# Designing a minibinder for a plasmid stabilization protein

The target is a plasmid stabilization protein from Gammaproteobacteria.

Target sequence: MSLSINILRGAEQDLNDLKKYLLREFSVGAWQNSYQLIKQGLAQISSFPESGSIPPELEHLGFSNYKQIIVGKNRIIYELNNAAIYVHIICDVRRDMPTLLNKRLFLS

Starting binder: MKIKMTKKELKKILKKLIKRRKEARRKIEDADDDDDDDEIDELIEKYREIGSMIILAIMVLVEAQ

Predicted structure:
């Protein structure tokens, strides 16, 4: 039984930013492949939400309901809360995390 | 181009984000029957989006180690 998956506004923007990044730095094919893997990853999260791992950065900090999976070079960070899934972050593992944070702060 | 942020700046940002999240939570908890449901839904979305920024700030702080 799949849980409902909720893509937060920031994660939707992450996906748009990933598209721009991959088209600029790589190719249409690279974007299409990453997007397909992300869709498969979201389906996996919906079907097997407990299969993700705790992000190493959050270990021992009391954020045990936050999990991640990596599909290709894409990191998907989600929250499992009250039998619902909230996707917080979608990023390429090669991207600069301070840049992502700054963008979120600007848009908020 | 990479953005450089000091640990001091990140800790200040994190403190402000935690305060903003607590304030959003309080407004959600204080909502009564007269409040607009759409406004309450926007507060809940804001609460979750601030959560994303807190997680990012923590991840940036840890990577700076």
């Amino acid at each position: 039984m799949s849980l409902s998956i909720n893509i937060l506004r920031g994660a939707e923007q992450d996906l748009n930013d990933l598209k721009k990044y991959l088209l600029r730095e790589f190719s249409v094919g690279a974007w299409q492949n990453s997007y397909q893997l992300i869709k498969q990853g979201l389906a996996q999260i919906s079907s097997f939400p407990e299969s993700g791992s705790i992000p190493p950065e959050l270990e021992h900090l009391g954020f045990s309901n936050y999990k991640q999976i990596i599909v290709g070079k894409n990191r998907i960070i989600y929250e499992l809360n009250n039998a619902a899934i909230y996707v917080h972050i979608i990023c390429d593992v090669r991207r600069d995390m301070p840049t992502l944070l700054n963008k979120r702060l600007f848009l908020s | 181009m990479k953005i450089k942020m000091t640990k001091k700046e990140l800790k200040k940002i994190l403190k402000k984000l935690i305060k903003r999240r607590k304030e959003a939570r309080r407004k959600i908890e204080d909502a009564d029957d007269d409040d607009d449901d759409d406004e309450i839904d926007e507060l809940i979305e804001k609460y979750r989006e601030i959560g994303s920024m807190i997680i990012l700030a923590i991840m940036v702080l840890v990577e700076a180690q």

Every structure here, and every gain, loss or tie in binding, is computed rather than measured.

## 1. E45D and L56F

Is binding better after the binder edits E45D and L56F? No, it is predicted to be worse than in the starting design, our incumbent. On the second helix, the shorter D45 loses the salt bridge to target R9. F56 keeps target I89, L100 and L101 but trades R104 for M97, and binder M59 loses some packing. Either edit could be responsible.

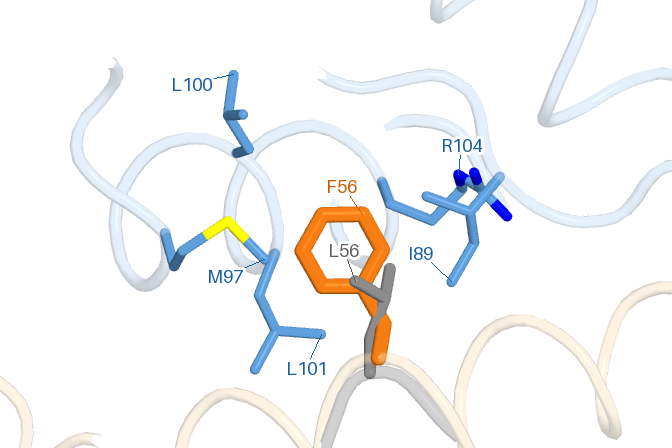
L56F beside target I89, M97, L100, L101 and R104, with the old side chain gray, the new orange and the target's residues blue. Throughout, dashed lines are the polar contacts of just the one model drawn; the discussion ignores those that don't recur across predictions.

## 2. I3V, E42F, R48K and E49P

Does this mutant raise binding? It doesn't; predicted binding falls. In the opening loop, V3 keeps target N102 but lets go of D96 and T99. Position 42 makes no steady contact either way. K48 loses the hydrogen bond to target Y86, while P49 gives up those to the backbone of target R9 and G10. Proline may also disturb the helix.

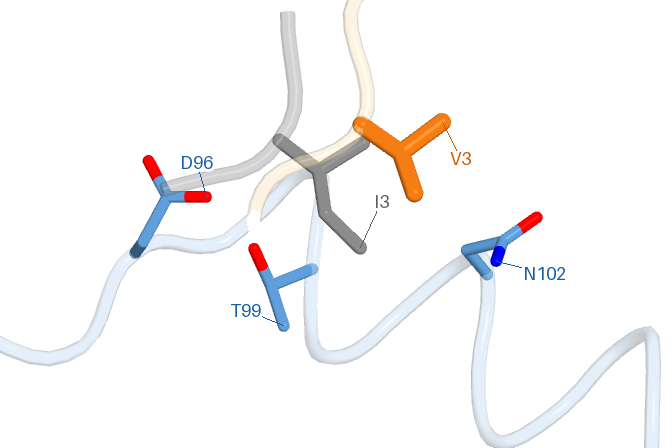
I3V with target D96, T99 and N102.

## 3. I3S, R48H, E49G and S52H

Which way does affinity move with these edits? Sharply downward, by prediction. No reliable bound structure emerges, so we can only infer why. The replaced residues all made hydrogen bonds, including binder S52 to target H88, and losing them together may be too costly.

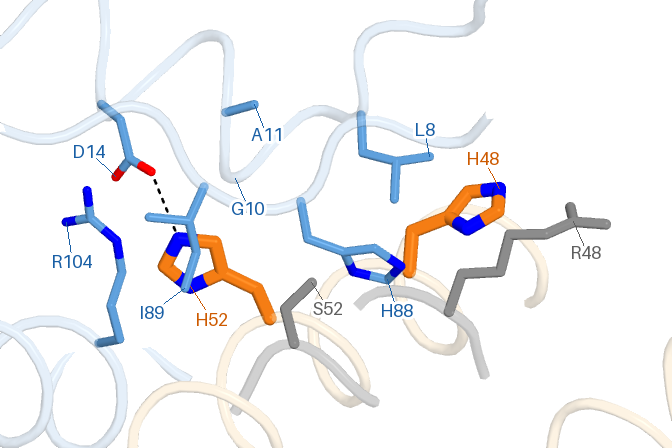
S52H and R48H near target L8, H88 and R104.

## 4. E45K, R48V, S52Q and I55V

If the binder carried these edits, would it bind more strongly? No, it is expected to weaken greatly, and its placement is uncertain. K45 could repel target R9, and V48 cannot hydrogen-bond through its side chain. Q52 needs more room by target H88, while V55 offers less to target L58, F63 and Y66.

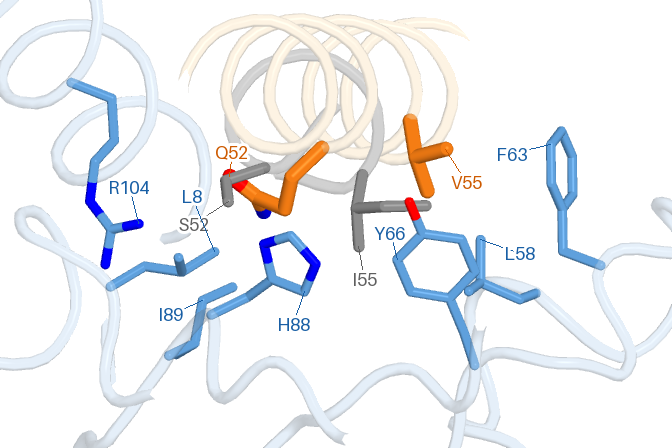
S52Q and I55V near target L58, F63, Y66 and H88.

## 5. L10F and I58K

How does this pair change affinity? It lowers it in the prediction. On the first helix, L10 only grazed target L101, whereas F10 rests against both L101 and P98. K58 exchanges target L58 for L61 and keeps F63. A charge on this greasy patch may cost more than the ring gains.

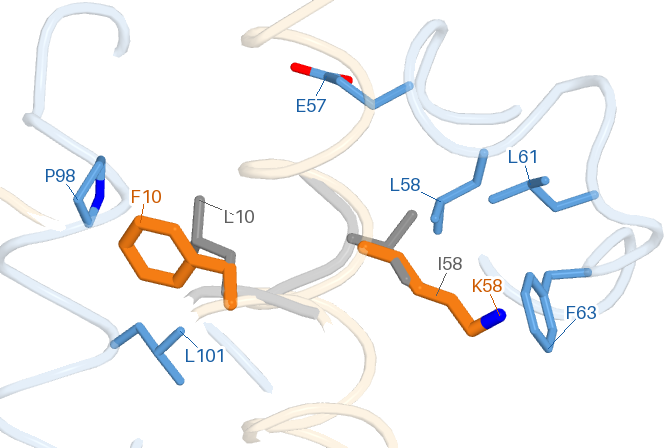
I58K and L10F with target L58, L61, F63, P98 and L101.

## 6. L10S, E49M, I55V and L56D

Is binding better now? No, it is predicted to be far worse, with no dependable docking. Binder L56 sat among target I89, L100 and L101, where an aspartate would probably bury a charge. S10 and V55 also remove hydrophobic bulk, and M49 lacks glutamate's hydrogen-bonding group.

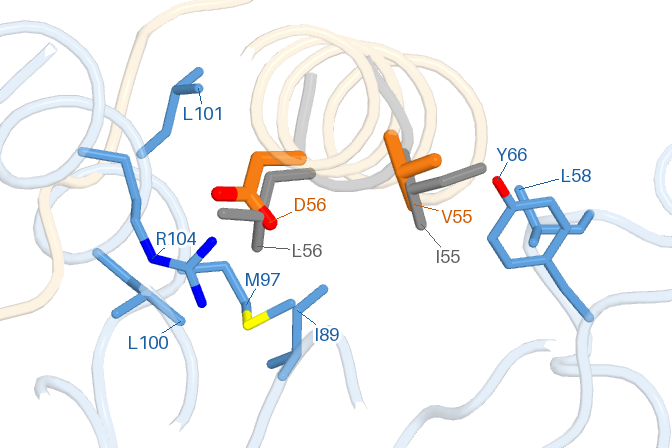
I55V and L56D laid onto the earlier design's pose, near target Y66, I89, L100 and L101.

## 7. K2E and L56T

Do these edits raise binding? They don't; they lower the computed affinity. Binder K2 lay against target D96, so E2 brings like charges together. T56 keeps target L100 and L101 but no longer reaches I89 or R104. Repulsion and an underfilled pocket are both plausible causes.

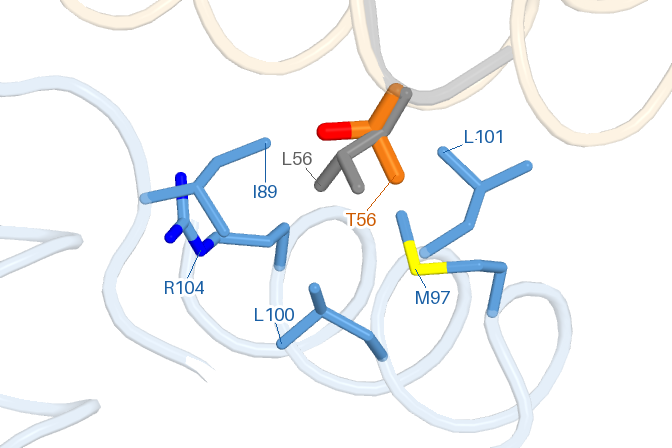
L56T with target I89, L100, L101 and R104.

## 8. M5F and I18Y

Where does affinity go with this pair? Upward, in the prediction, and the mutant becomes the incumbent. In the loop, F5 keeps methionine's contacts with target P98 and L101 and adds N102 and L105. On the first helix, Y18 brushes target F63. The broader cover from F5 is the likelier explanation, though neither edit is tried alone.

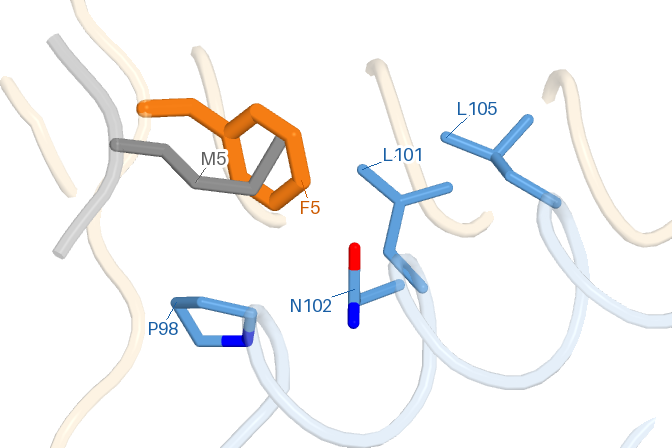
M5F with target P98, L101, N102 and L105.

## 9. K2Y, E42R, S52E and I55L

Would these edits strengthen binding? No, it is expected to weaken considerably. Y2 settles against target D96, R42 finds no steady partner, and E52 keeps target H88 while adding a salt bridge to R104. However, L55 loses target F63, and binder E49 swaps its hydrogen bonds to the target backbone for a salt bridge with R9. The new charge pairs apparently cannot compensate.

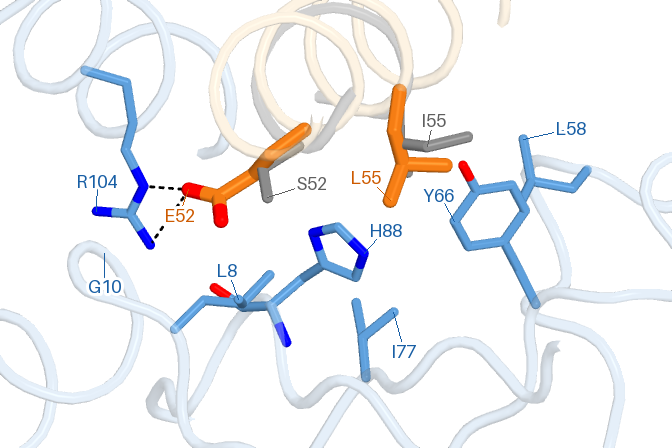
I55L and S52E with target L58, Y66, H88 and R104.

## 10. E45R and V60R

How do these arginines change affinity? They are predicted to lower it greatly. R45 puts a positive charge beside target R9. Binder V60 nestled against target M97, P98 and L101, and R60 keeps only P98. Both sites look ill suited to a long, positive side chain.

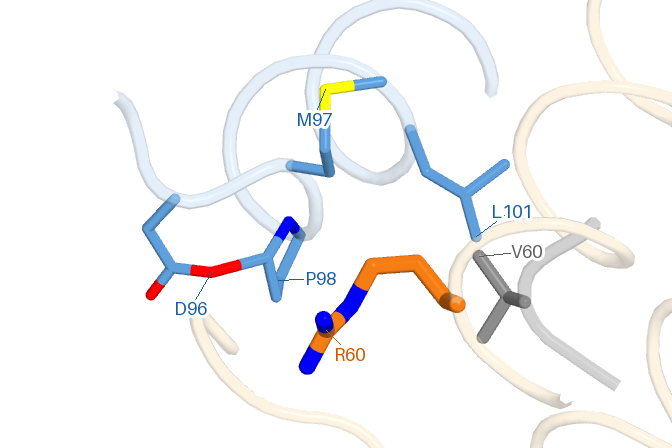
V60R with target M97, P98 and L101.

## 11. R25Q and V60T

Is binding better after this pair? Not better; the prediction is about unchanged, and the incumbent stays. Position 25 has no lasting target contact before or after. T60, like R60, keeps only target P98, so losing M97 and L101 here need not be costly. Threonine's valine-like shape may help.

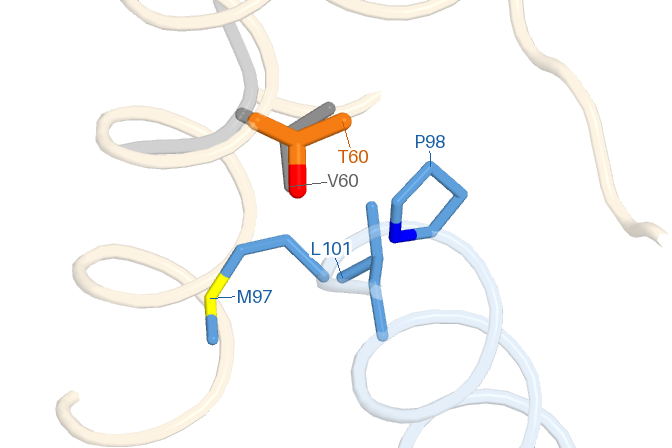
V60T with target M97, P98 and L101.

## 12. L10M, L17I, E42Y and M59D

Does this mutant raise binding? It doesn't; predicted binding drops steeply. M10 leans on target L101, I17 keeps target L105, and Y42 makes no steady contact. D59 bridges to target R75 and touches M97, but loses L58 and I77 and sits near the negative E57. Binder F5 and I13 also lose packing, so the damage may be spread out.

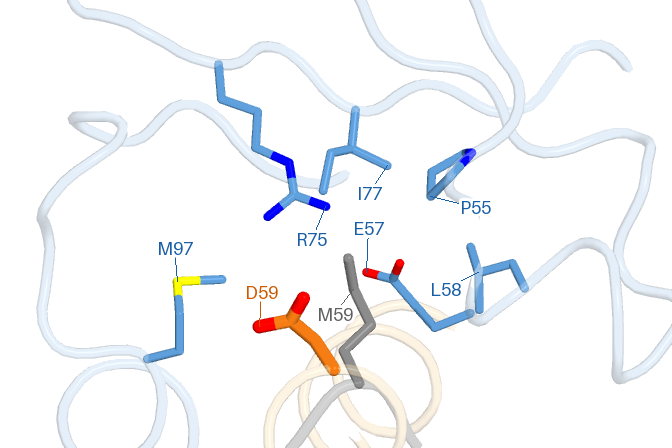
M59D with target E57, L58, R75, I77 and M97.

## 13. I55F and M59E

Which way does affinity move here? Upward, by prediction, giving a new incumbent. F55 keeps target L58 and Y66, leaves F63, and reaches P55, I77 and I89. Like D59, E59 bridges to target R75 while sitting near E57. The ring filling a hydrophobic hollow plausibly drives the gain, but the pair cannot be separated.

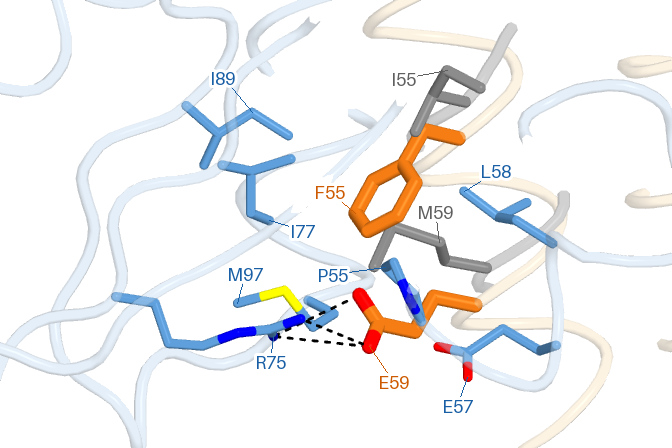
I55F and M59E with target P55, E57, L58, R75, I77 and I89.

## 14. M1K, L10V, L17R and R20H

Would the binder hold more tightly with these edits? No, predicted binding is much weaker, and no trustworthy complex forms. Binder M1, L10 and R20 had little or no target contact, but L17 lay against target L105. Arginine may spoil that hydrophobic pairing, or the edits may unsettle the binder's own fold.

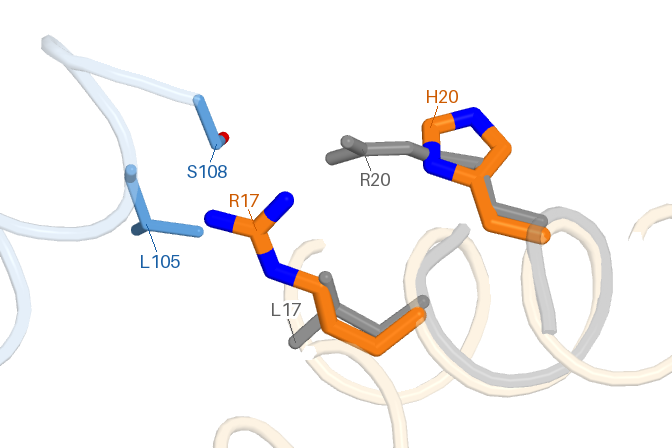
L17R and R20H laid onto the earlier design's pose, near target L105 and S108.

## 15. F5V and E45M

How does this pair change affinity? The computed affinity falls. F5 covered target P98, L101 and N102, while the smaller V5 merely skims P98 and N102. M45 shifts to target L8 and Y86, abandoning glutamate's hydrogen bond to the R9 backbone. Both losses could matter.

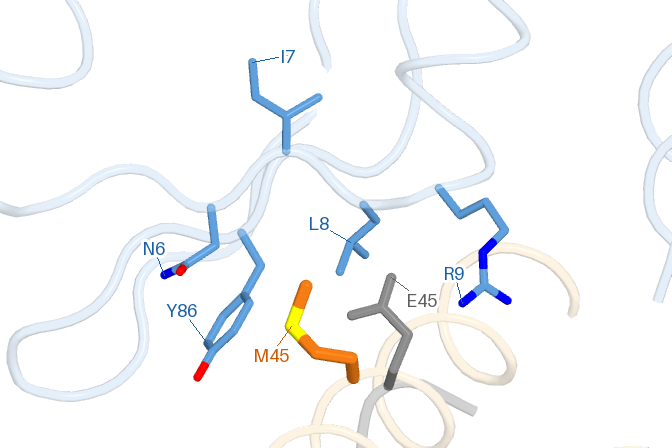
E45M with target L8, R9 and Y86.

## 16. M1S, I3V, G51T and E59F

Is binding better after these edits? Yes, it is predicted to be better, and this mutant becomes the incumbent. S1 grazes target D96, and V3 adds target P98 and T99 to N102. T51 packs against target Y66 and H88, which glycine hardly reached. F59 gives up the salt bridge but escapes repulsion from target E57, lying against it and L58, R75, I77 and M97. Fuller packing probably explains the shared gain.

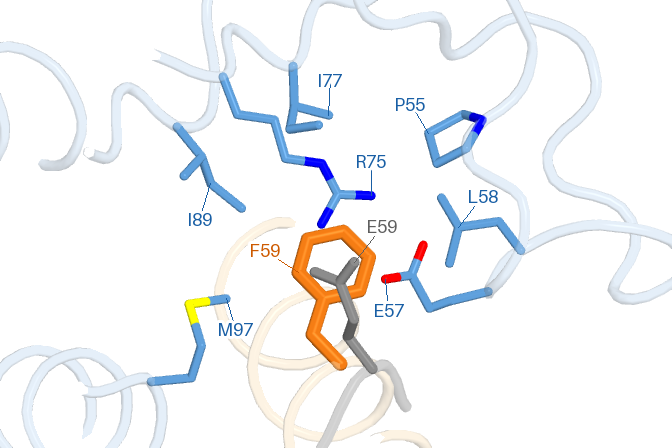
E59F with target E57, L58, R75, I77 and M97.

## 17. E9Q and V60T

Do these edits raise binding? They don't; the prediction is lower. Binder position 9 has no steady target contact either way, yet the binder shifts. T60 leaves target M97, P98 and L101 and just brushes L105, while V3 loses its contacts. V60T was tolerated in mutant 11, so E9Q or the changed surroundings may matter; the contacts do not settle it.

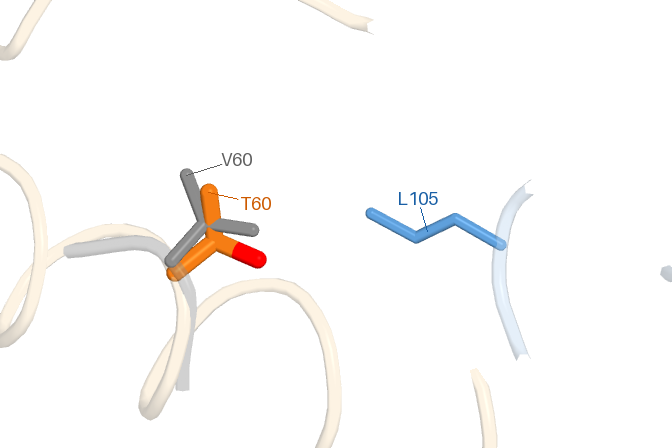
V60T near target L105, with the old binder laid onto the new pose.

## What this target wants

The best design is mutant 16, predicted to bind far better than the start, with a confidently modelled interface. It carries M1S, I3V, M5F, I18Y, G51T, I55F and M59F.

Final binder: SKVKFTKKELKKILKKLYKRRKEARRKIEDADDDDDDDEIDELIEKYREITSMIFLAIFVLVEAQ

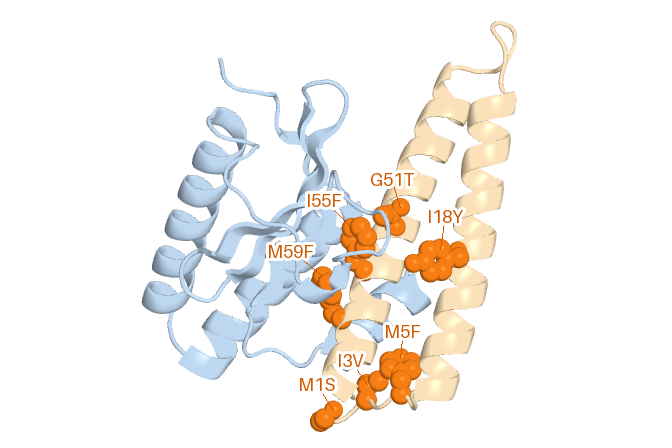
The final complex, with the target pale blue, the binder pale orange and side chains that differ from the start as orange spheres.

Although edits always came in groups, the predictions favor a hydrophobic core on the binder's second helix. That means phenylalanine at 55 and 59 against the target surface around L58 and I77, leucine at 56 against I89 and L101, isoleucine at 58, and valine at 60. Beyond that helix, they favor binder F5 over target P98, L101 and N102, and I13 and L17 against target L105.

At the polar end, they favor keeping binder E45 by target R9, R48 by target E79 and Y86, E49 on the backbone of target R9 and G10, and the small T51 and S52 by target H88.

They argue against a positive charge at 45, charges at 17, 56, 58 or 60, smaller side chains at 5 or 56, and trading away backbone hydrogen bonds for new salt bridges.